The target is a head-tail adaptor protein from a marine sediment metagenome.

Target sequence: MGFRQMLNATGTIRRYSSGSPDAHGNPVKTWSDLATDVPCRLQPRRGREAVQPTQVVVGSHVLFLEIGTDITERDRVVVATLTYEVLFVGDAAGQGHHLEVELEMTKE

Starting minibinder sequence: SEIADRILKQIDELEALAKKLSDEFRDSAVQDIKDLKTVVEENAGKLSDSDLKEVLNKATDILEKGYGDSEIQLRVFELILFIMDAAQ

The predicted pose of the binder on its target:
């Protein structure tokens, strides 16, 4: 069983971007779906015991994604109709097998 | 080996978490984790491909049971990923 087979949900990655200028030449900033149906696994944290000693940023949830997924700390993620802010995008210290993304639930 | 020592340390931490579970889940979780530890110890530091499959199968079964505890689930998943990485 590989990592991909263990991803049990899908999510949408949303990114804040500048759109085409308005009639006055001002850039229009919008949130848009960067990617949909992204395979993922979302795990809630129970508290402080889940934190590794070297991890500074801790969210309410950890999101596991395939390596190569285009996601950044400015993005948001929607899973099961709930929106999360991306706090930190971590990898396995150059091991290259997957991403571990720290999320904080929001009510947007 | 260094890899096996790290796996065993994580299993010990899982066992400690399992001992704090409610009566409904505690005994089965502790036993399942001890069984996982036994498989790893029997192959002390020299995990063959067949031993690795057995370890991964047992850990995956633990993950699927979940015991109603998100912290155990998270740590077991992290352990599975570590073992899979070590196999490459």
């Amino acid at each position: 069983m590989g990592f991909r087979q263990m991803l049990n949900a899908t999510g949408t990655i949303r990114r804040y971007s500048s759109g085409s200028p308005d009639a006055h030449g001002n850039p229009v900033k919008t949130w848009s779906d960067l990617a949909t149906d992204v395979p993922c696994r979302l795990q809630p944290r129970r508290g402080r015991e889940a934190v590794q000693p070297t991890q500074v940023v801790v969210g309410s949830h950890v999101l596991f994604l395939e390596i190569g997924t285009d996601i950044t700390e400015r993005d948001r993620v929607v899973v099961a109709t709930l929106t999360y802010e991306v706090l930190f995008v971590g990898d396995a210290a150059g091991q290259g097998h997957h991403l571990e993304v720290e999320l904080e639930m929001t009510k947007e | 080996s260094e890899i096996a020592d790290r796996i065993l340390k994580q299993i010990d931490e899982l066992e400690a978490l399992a001992k704090k579970l409610s009566d409904e889940f505690r005994d089965s979780a502790v036993q399942d984790i001890k069984d996982l530890k036994t498989v790893v110890e029997e192959n002390a530091g020299k995990l063959s491909d067949s031993d690795l499959k057995e370890v991964l199968n047992k850990a995956t079964d633990i993950l699927e049971k979940g015991y109603g505890d998100s912290e155990i689930q998270l740590r077991v998943f992290e352990l599975i990923l570590f073992i899979m990485d070590a196999a490459q």

Nothing here is measured; all structures and outcomes are computed predictions.

## Positions 70 and 78

Q: How would serine 70 to aspartate and glutamate 78 to methionine change the binder's engagement with the target?

A: They strengthen predicted engagement, and this mutant becomes the template, the best design so far. On binder helix 4, Asp70 rests against target Pro44, which serine only grazed. Met78 keeps the contact with target Phe64 while removing a negative charge near target Glu100. Relieved repulsion may help, though neither substitution is tested alone.

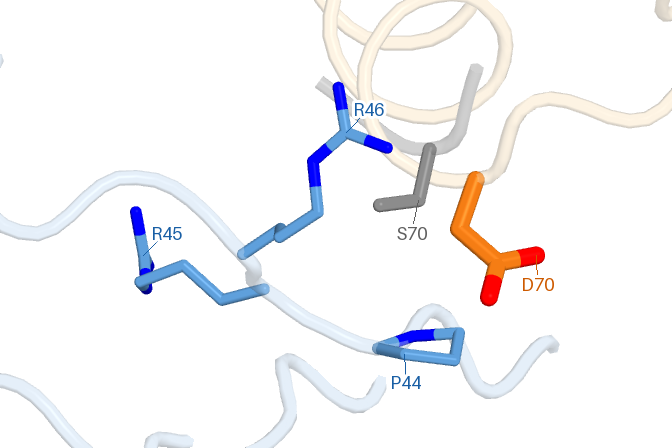
Serine 70 to aspartate, with the old side chain gray, the new one orange, and target Pro44, Arg45 and Arg46 blue. These views use one predicted model apiece and draw its polar contacts as dashes; only those that persist from model to model count as bonds in the text.

## Positions 60 and 70

Q: If we swap in threonine 60 to alanine and aspartate 70 to arginine, does the binder hold on any differently?

A: Yes, its predicted hold is far weaker, so the template stays. Binder Thr60, on helix 3, touched target Met1, and Asp70 touched target Pro44. The mutant cannot be placed reliably, but arginine may be unwelcome near the target's positive Arg45 and Arg46.

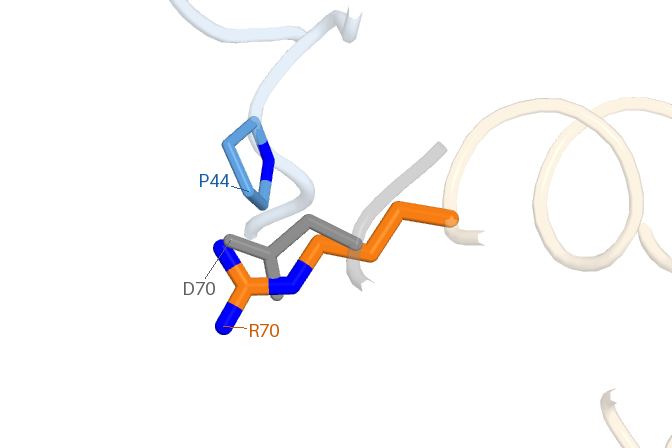
Aspartate 70 to arginine, beside target Pro44.

## Positions 74 and 75

Q: How would leucine 74 to tryptophan and arginine 75 to leucine change the interaction?

A: They are predicted to weaken it greatly. The template's Leu74 nestles against target Gln43, Arg45, Val62 and Phe64, while its Arg75 has no lasting partner. No dependable bound arrangement emerges, perhaps because tryptophan is too large for leucine's space.

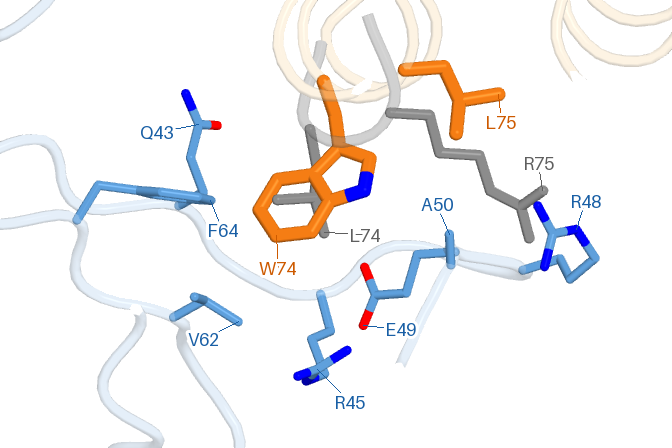
Leucine 74 to tryptophan and arginine 75 to leucine, near target Gln43, Arg45, Val62 and Phe64.

## Positions 64 and 81

Q: Is glutamate 64 to alanine with leucine 81 to phenylalanine an improvement on the template or a regression?

A: A large regression in predicted binding. Binder Glu64 has no regular contact, but Leu81 fits among target Phe3, Phe64 and His98. A rigid ring might crowd that aromatic patch, although the mutant's placement is uncertain.

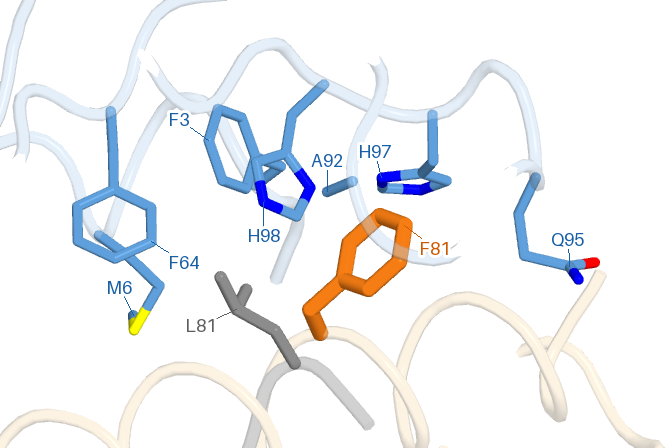
Leucine 81 to phenylalanine, among target Phe3, Phe64 and His98.

## Positions 77 and 88

Q: How would phenylalanine 77 to leucine and glutamine 88 to arginine change the binder's engagement?

A: They weaken modelled engagement. Leu77 still meets target Met6, Arg41 and Phe64, but loses Phe3. At the binder's tip, Arg88 keeps the contact with target His97 and adds a hydrogen bond, while binder Met78 gains target Val62 and Glu100. Losing the ring's broad surface may outweigh these additions.

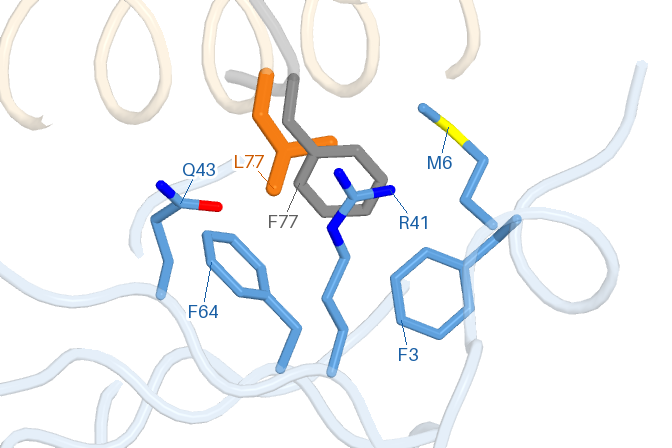
Phenylalanine 77 to leucine, with target Phe3, Met6, Arg41 and Phe64.

## Positions 64 and 74

Q: With glutamate 64 to isoleucine and leucine 74 to tyrosine, does the binder hold on differently?

A: Yes, it is expected to hold far less well. Binder position 64 remains unengaged. Tyr74 leans on target Arg46 instead of Gln43, Arg45, Val62 and Phe64, suggesting that the ring does not fit leucine's site. The binder shifts, its Met78 leaves target Phe64, and its salt bridge to target Arg46 passes from Asp69 to Glu71.

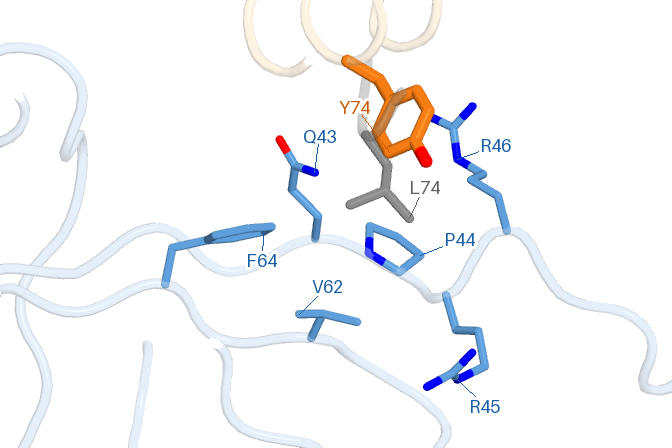
Leucine 74 to tyrosine, with target Gln43, Arg45, Arg46, Val62 and Phe64.

## Positions 56 and 84

Q: How would leucine 56 to tyrosine and methionine 84 to leucine change the interaction?

A: They would weaken it, by prediction. Binder position 56, previously unengaged, now touches target Met1 and hydrogen-bonds to its backbone. However, Leu84 only skims target Gly2 and Met6, where methionine sat snugly. The shorter side chain may lack reach in this template.

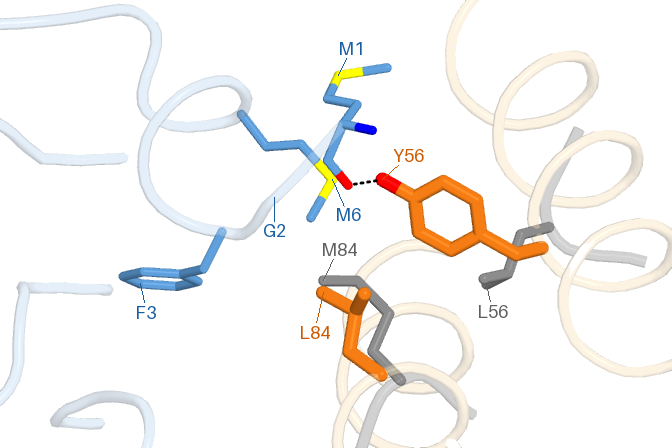
Leucine 56 to tyrosine and methionine 84 to leucine, near target Met1, Gly2, Phe3 and Met6.

## Positions 75 and 80

Q: Is arginine 75 to asparagine with isoleucine 80 to tyrosine an improvement or a regression?

A: A regression in computed binding. Binder position 75 still lacks a consistent partner, and Tyr80 lies against target Met6 as isoleucine did. The contacts do not explain the decline.

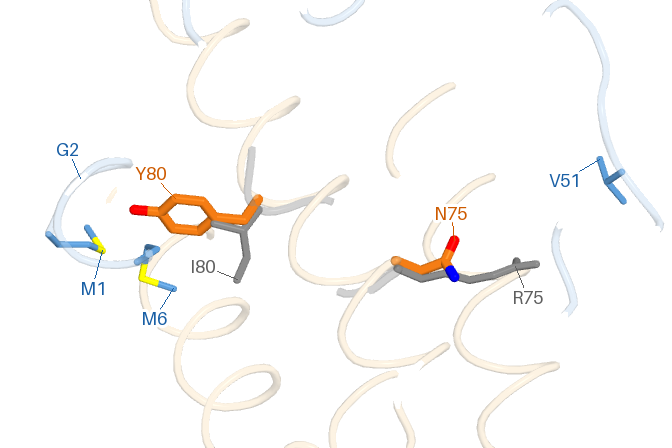
Arginine 75 to asparagine and isoleucine 80 to tyrosine, with target Met6 and Val51.

## Positions 74 and 77

Q: How would leucine 74 to phenylalanine and phenylalanine 77 to tyrosine change engagement?

A: They sharply weaken predicted engagement, leaving no trustworthy placement. Both original binder residues press against target Phe64. A wider side chain at 74 may crowd this patch, and a hydroxyl at 77 may be costly to bury.

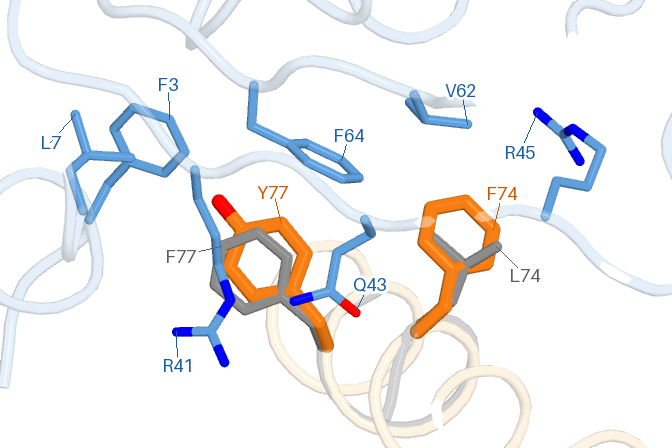
Leucine 74 to phenylalanine and phenylalanine 77 to tyrosine, overlaid on the template's pose near target Phe3, Arg41, Val62 and Phe64.

## Positions 70 and 78 again

Q: If we swap in aspartate 70 to tyrosine and methionine 78 to phenylalanine, does the binder's hold change?

A: Yes, its modelled hold is much poorer. The template's Asp70 meets target Pro44, and its flexible Met78 meets target Phe64. Stiff rings may be hard to accommodate there, but where this mutant sits is unresolved.

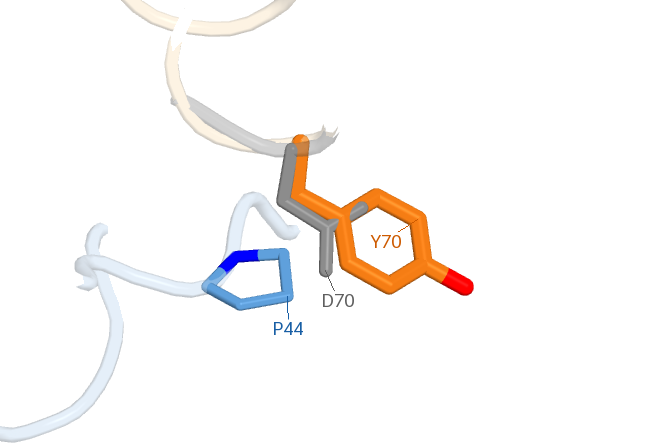
Aspartate 70 to tyrosine, overlaid on the template's pose beside target Pro44.

## Positions 71 and 74

Q: How would glutamate 71 to aspartate and leucine 74 to arginine change the interaction?

A: They are expected to weaken it. The shorter Asp71 loses a hydrogen bond to the backbone of target Arg46, and Arg74 retains only target Gln43. The binder moves, breaking its Asp69 salt bridge to target Arg46. A long, charged side chain probably suits target Val62 and Phe64 poorly.

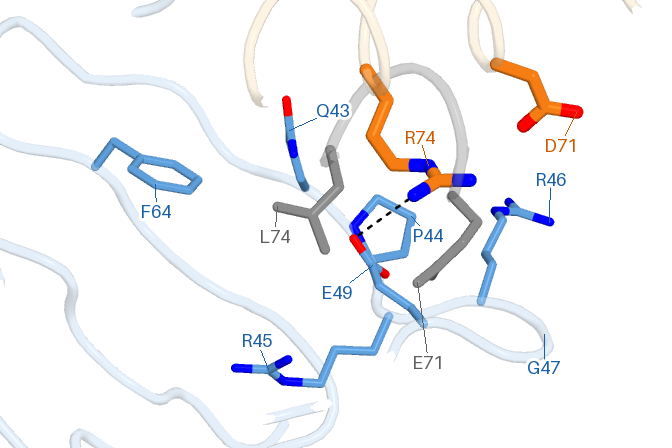
Glutamate 71 to aspartate and leucine 74 to arginine, near target Gln43, Arg46 and Phe64.

## Positions 35 and 85

Q: Is aspartate 35 to asparagine with aspartate 85 to isoleucine an improvement or a regression?

A: An improvement in predicted binding, and both substitutions join the template. Ile85 lies against target Gln95 and His97, where the template's aspartate met only His97. Position 35, on binder helix 2, has no persistent contact before or after. Added nonpolar packing is a plausible cause, though the effects are not separated.

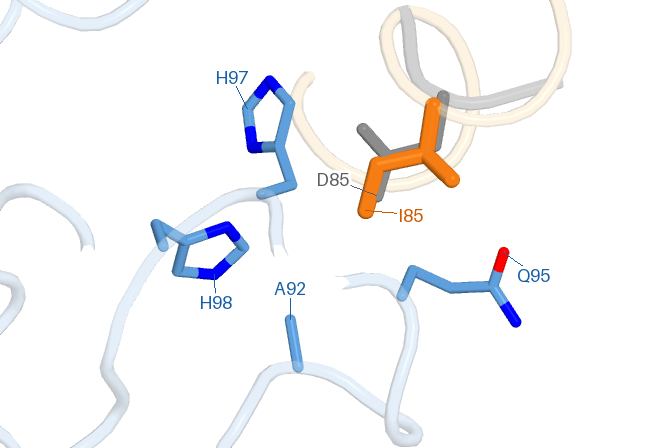
Aspartate 85 to isoleucine, with target Ala92, Gln95, His97 and His98.

## Positions 73 and 84

Q: How would glutamine 73 to histidine and methionine 84 to leucine change engagement?

A: They strengthen computed engagement, and both are carried forward. Where glutamine only brushed target Gln43, His73 settles against it and hydrogen-bonds to target Arg41. Leu84 keeps target Gly2 and adds Phe3.

Binder helix 2 also joins in: Phe25 meets target Pro44, Asp32 forms a salt bridge with target Arg41, and Asn35 touches target Met1. This broader footprint may offset the contacts that binder Asp69 and Glu71 lose with target Arg46, and Asp70 with target Pro44. Leu84 earlier appeared in a poorer mutant, so its own contribution is unclear.

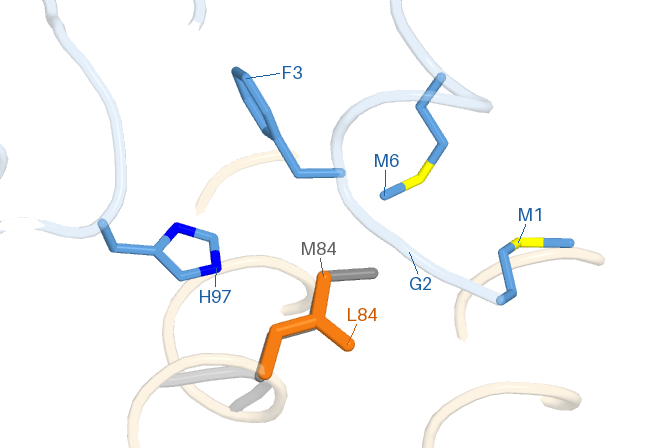
Methionine 84 to leucine, near target Met1, Gly2, Phe3 and Met6.

## Positions 70 and 77

Q: With aspartate 70 to serine and phenylalanine 77 to proline, does the binder hold on differently?

A: Yes, it loses much of its predicted hold. Ser70 preserves the hydrogen bond that the template's Asp70 now makes to the backbone of target Arg46. Pro77 scarcely reaches phenylalanine's target partners Met6 and Arg41, and misses Phe64. The binder repositions, and its His73 loses target Arg41 and Gln43. Besides removing the aromatic ring, proline probably distorts helix 4.

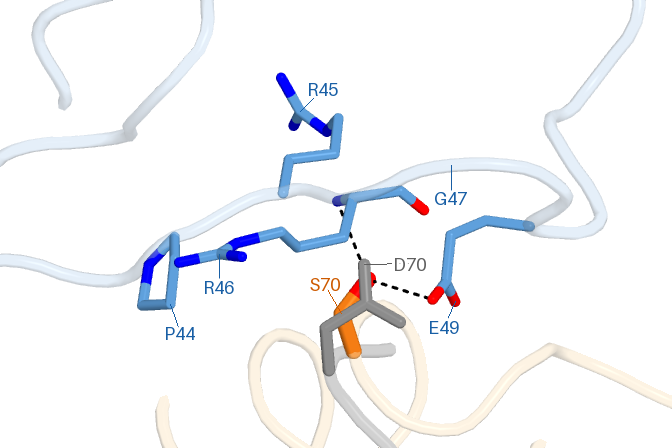
Aspartate 70 to serine, beside target Pro44, Arg46 and Glu49.

## Positions 35 and 85 again

Q: How would asparagine 35 to valine and isoleucine 85 to leucine change the interaction?

A: They would greatly weaken the modelled interaction. Val35 keeps asparagine's contacts with target Met1 and Met6, and Leu85 keeps isoleucine's with target Gln95 and His97. These unchanged partners leave the drop unexplained.

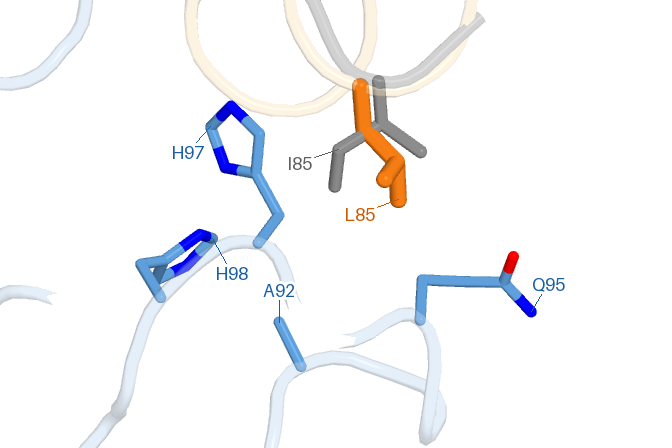
Isoleucine 85 to leucine, with target Ala92, Gln95, His97 and His98.

## Positions 77 and 84

Q: Is phenylalanine 77 to tyrosine with leucine 84 to phenylalanine an improvement or a regression?

A: A large regression in predicted binding, with no convincing bound structure. The template's Phe77 contacts target Met6, Arg41 and Phe64, and its Leu84 contacts target Gly2 and Phe3. A buried hydroxyl, extra bulk at 84, or both could be responsible.

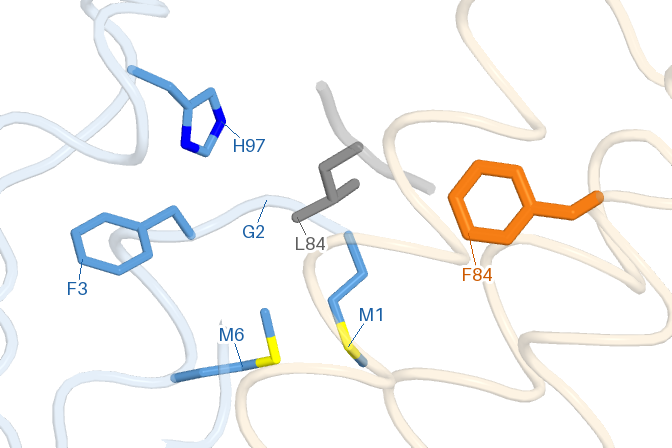
Leucine 84 to phenylalanine, overlaid on the template's pose near target Gly2, Phe3 and Met6.

## The resulting design

The best design carries serine 70 to aspartate, glutamate 78 to methionine, aspartate 35 to asparagine, aspartate 85 to isoleucine, glutamine 73 to histidine and methionine 84 to leucine. It is predicted to bind far better than the starting design, with a confidently modelled interface.

Final sequence: SEIADRILKQIDELEALAKKLSDEFRDSAVQDIKNLKTVVEENAGKLSDSDLKEVLNKATDILEKGYGDDEIHLRVFMLILFILIAAQ

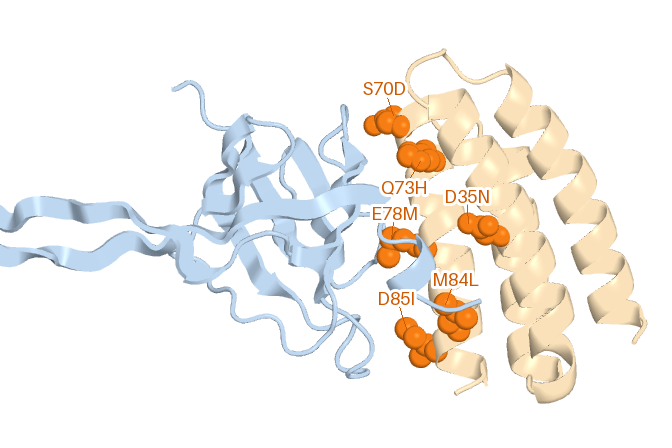
The final complex, with the target pale blue, the binder pale orange, and side chains that differ from the start as orange spheres.

## What this target wants

The predictions favor a nonpolar stripe along binder helix 4. Leu74, Phe77 and Leu81 surround target Phe64. Beside them, Met78 meets target Val51 and Gln52, Ile80 meets target Met6, Leu84 meets target Gly2 and Phe3, and Ile85 meets target Gln95 and His97.

They also favor polar partners for the target's arginines: binder His73 and Asp32 for Arg41, and binder Asp70 for the backbone of Arg46. Helix 2 widens the interface, with Phe25 on target Pro44 and Asn35, Val39 and Glu42 at target Met1.

The predictions argue against aromatic residues or arginine at binder positions 70 and 74, aromatic rings at 78, 80, 81 and 84, and replacing Phe77. Nonpolar side chains are preferred to acids at 78 and 85, and Asn35 with Ile85 is much preferred to valine with leucine. Because every substitution comes paired with another, these preferences for individual positions remain inferences.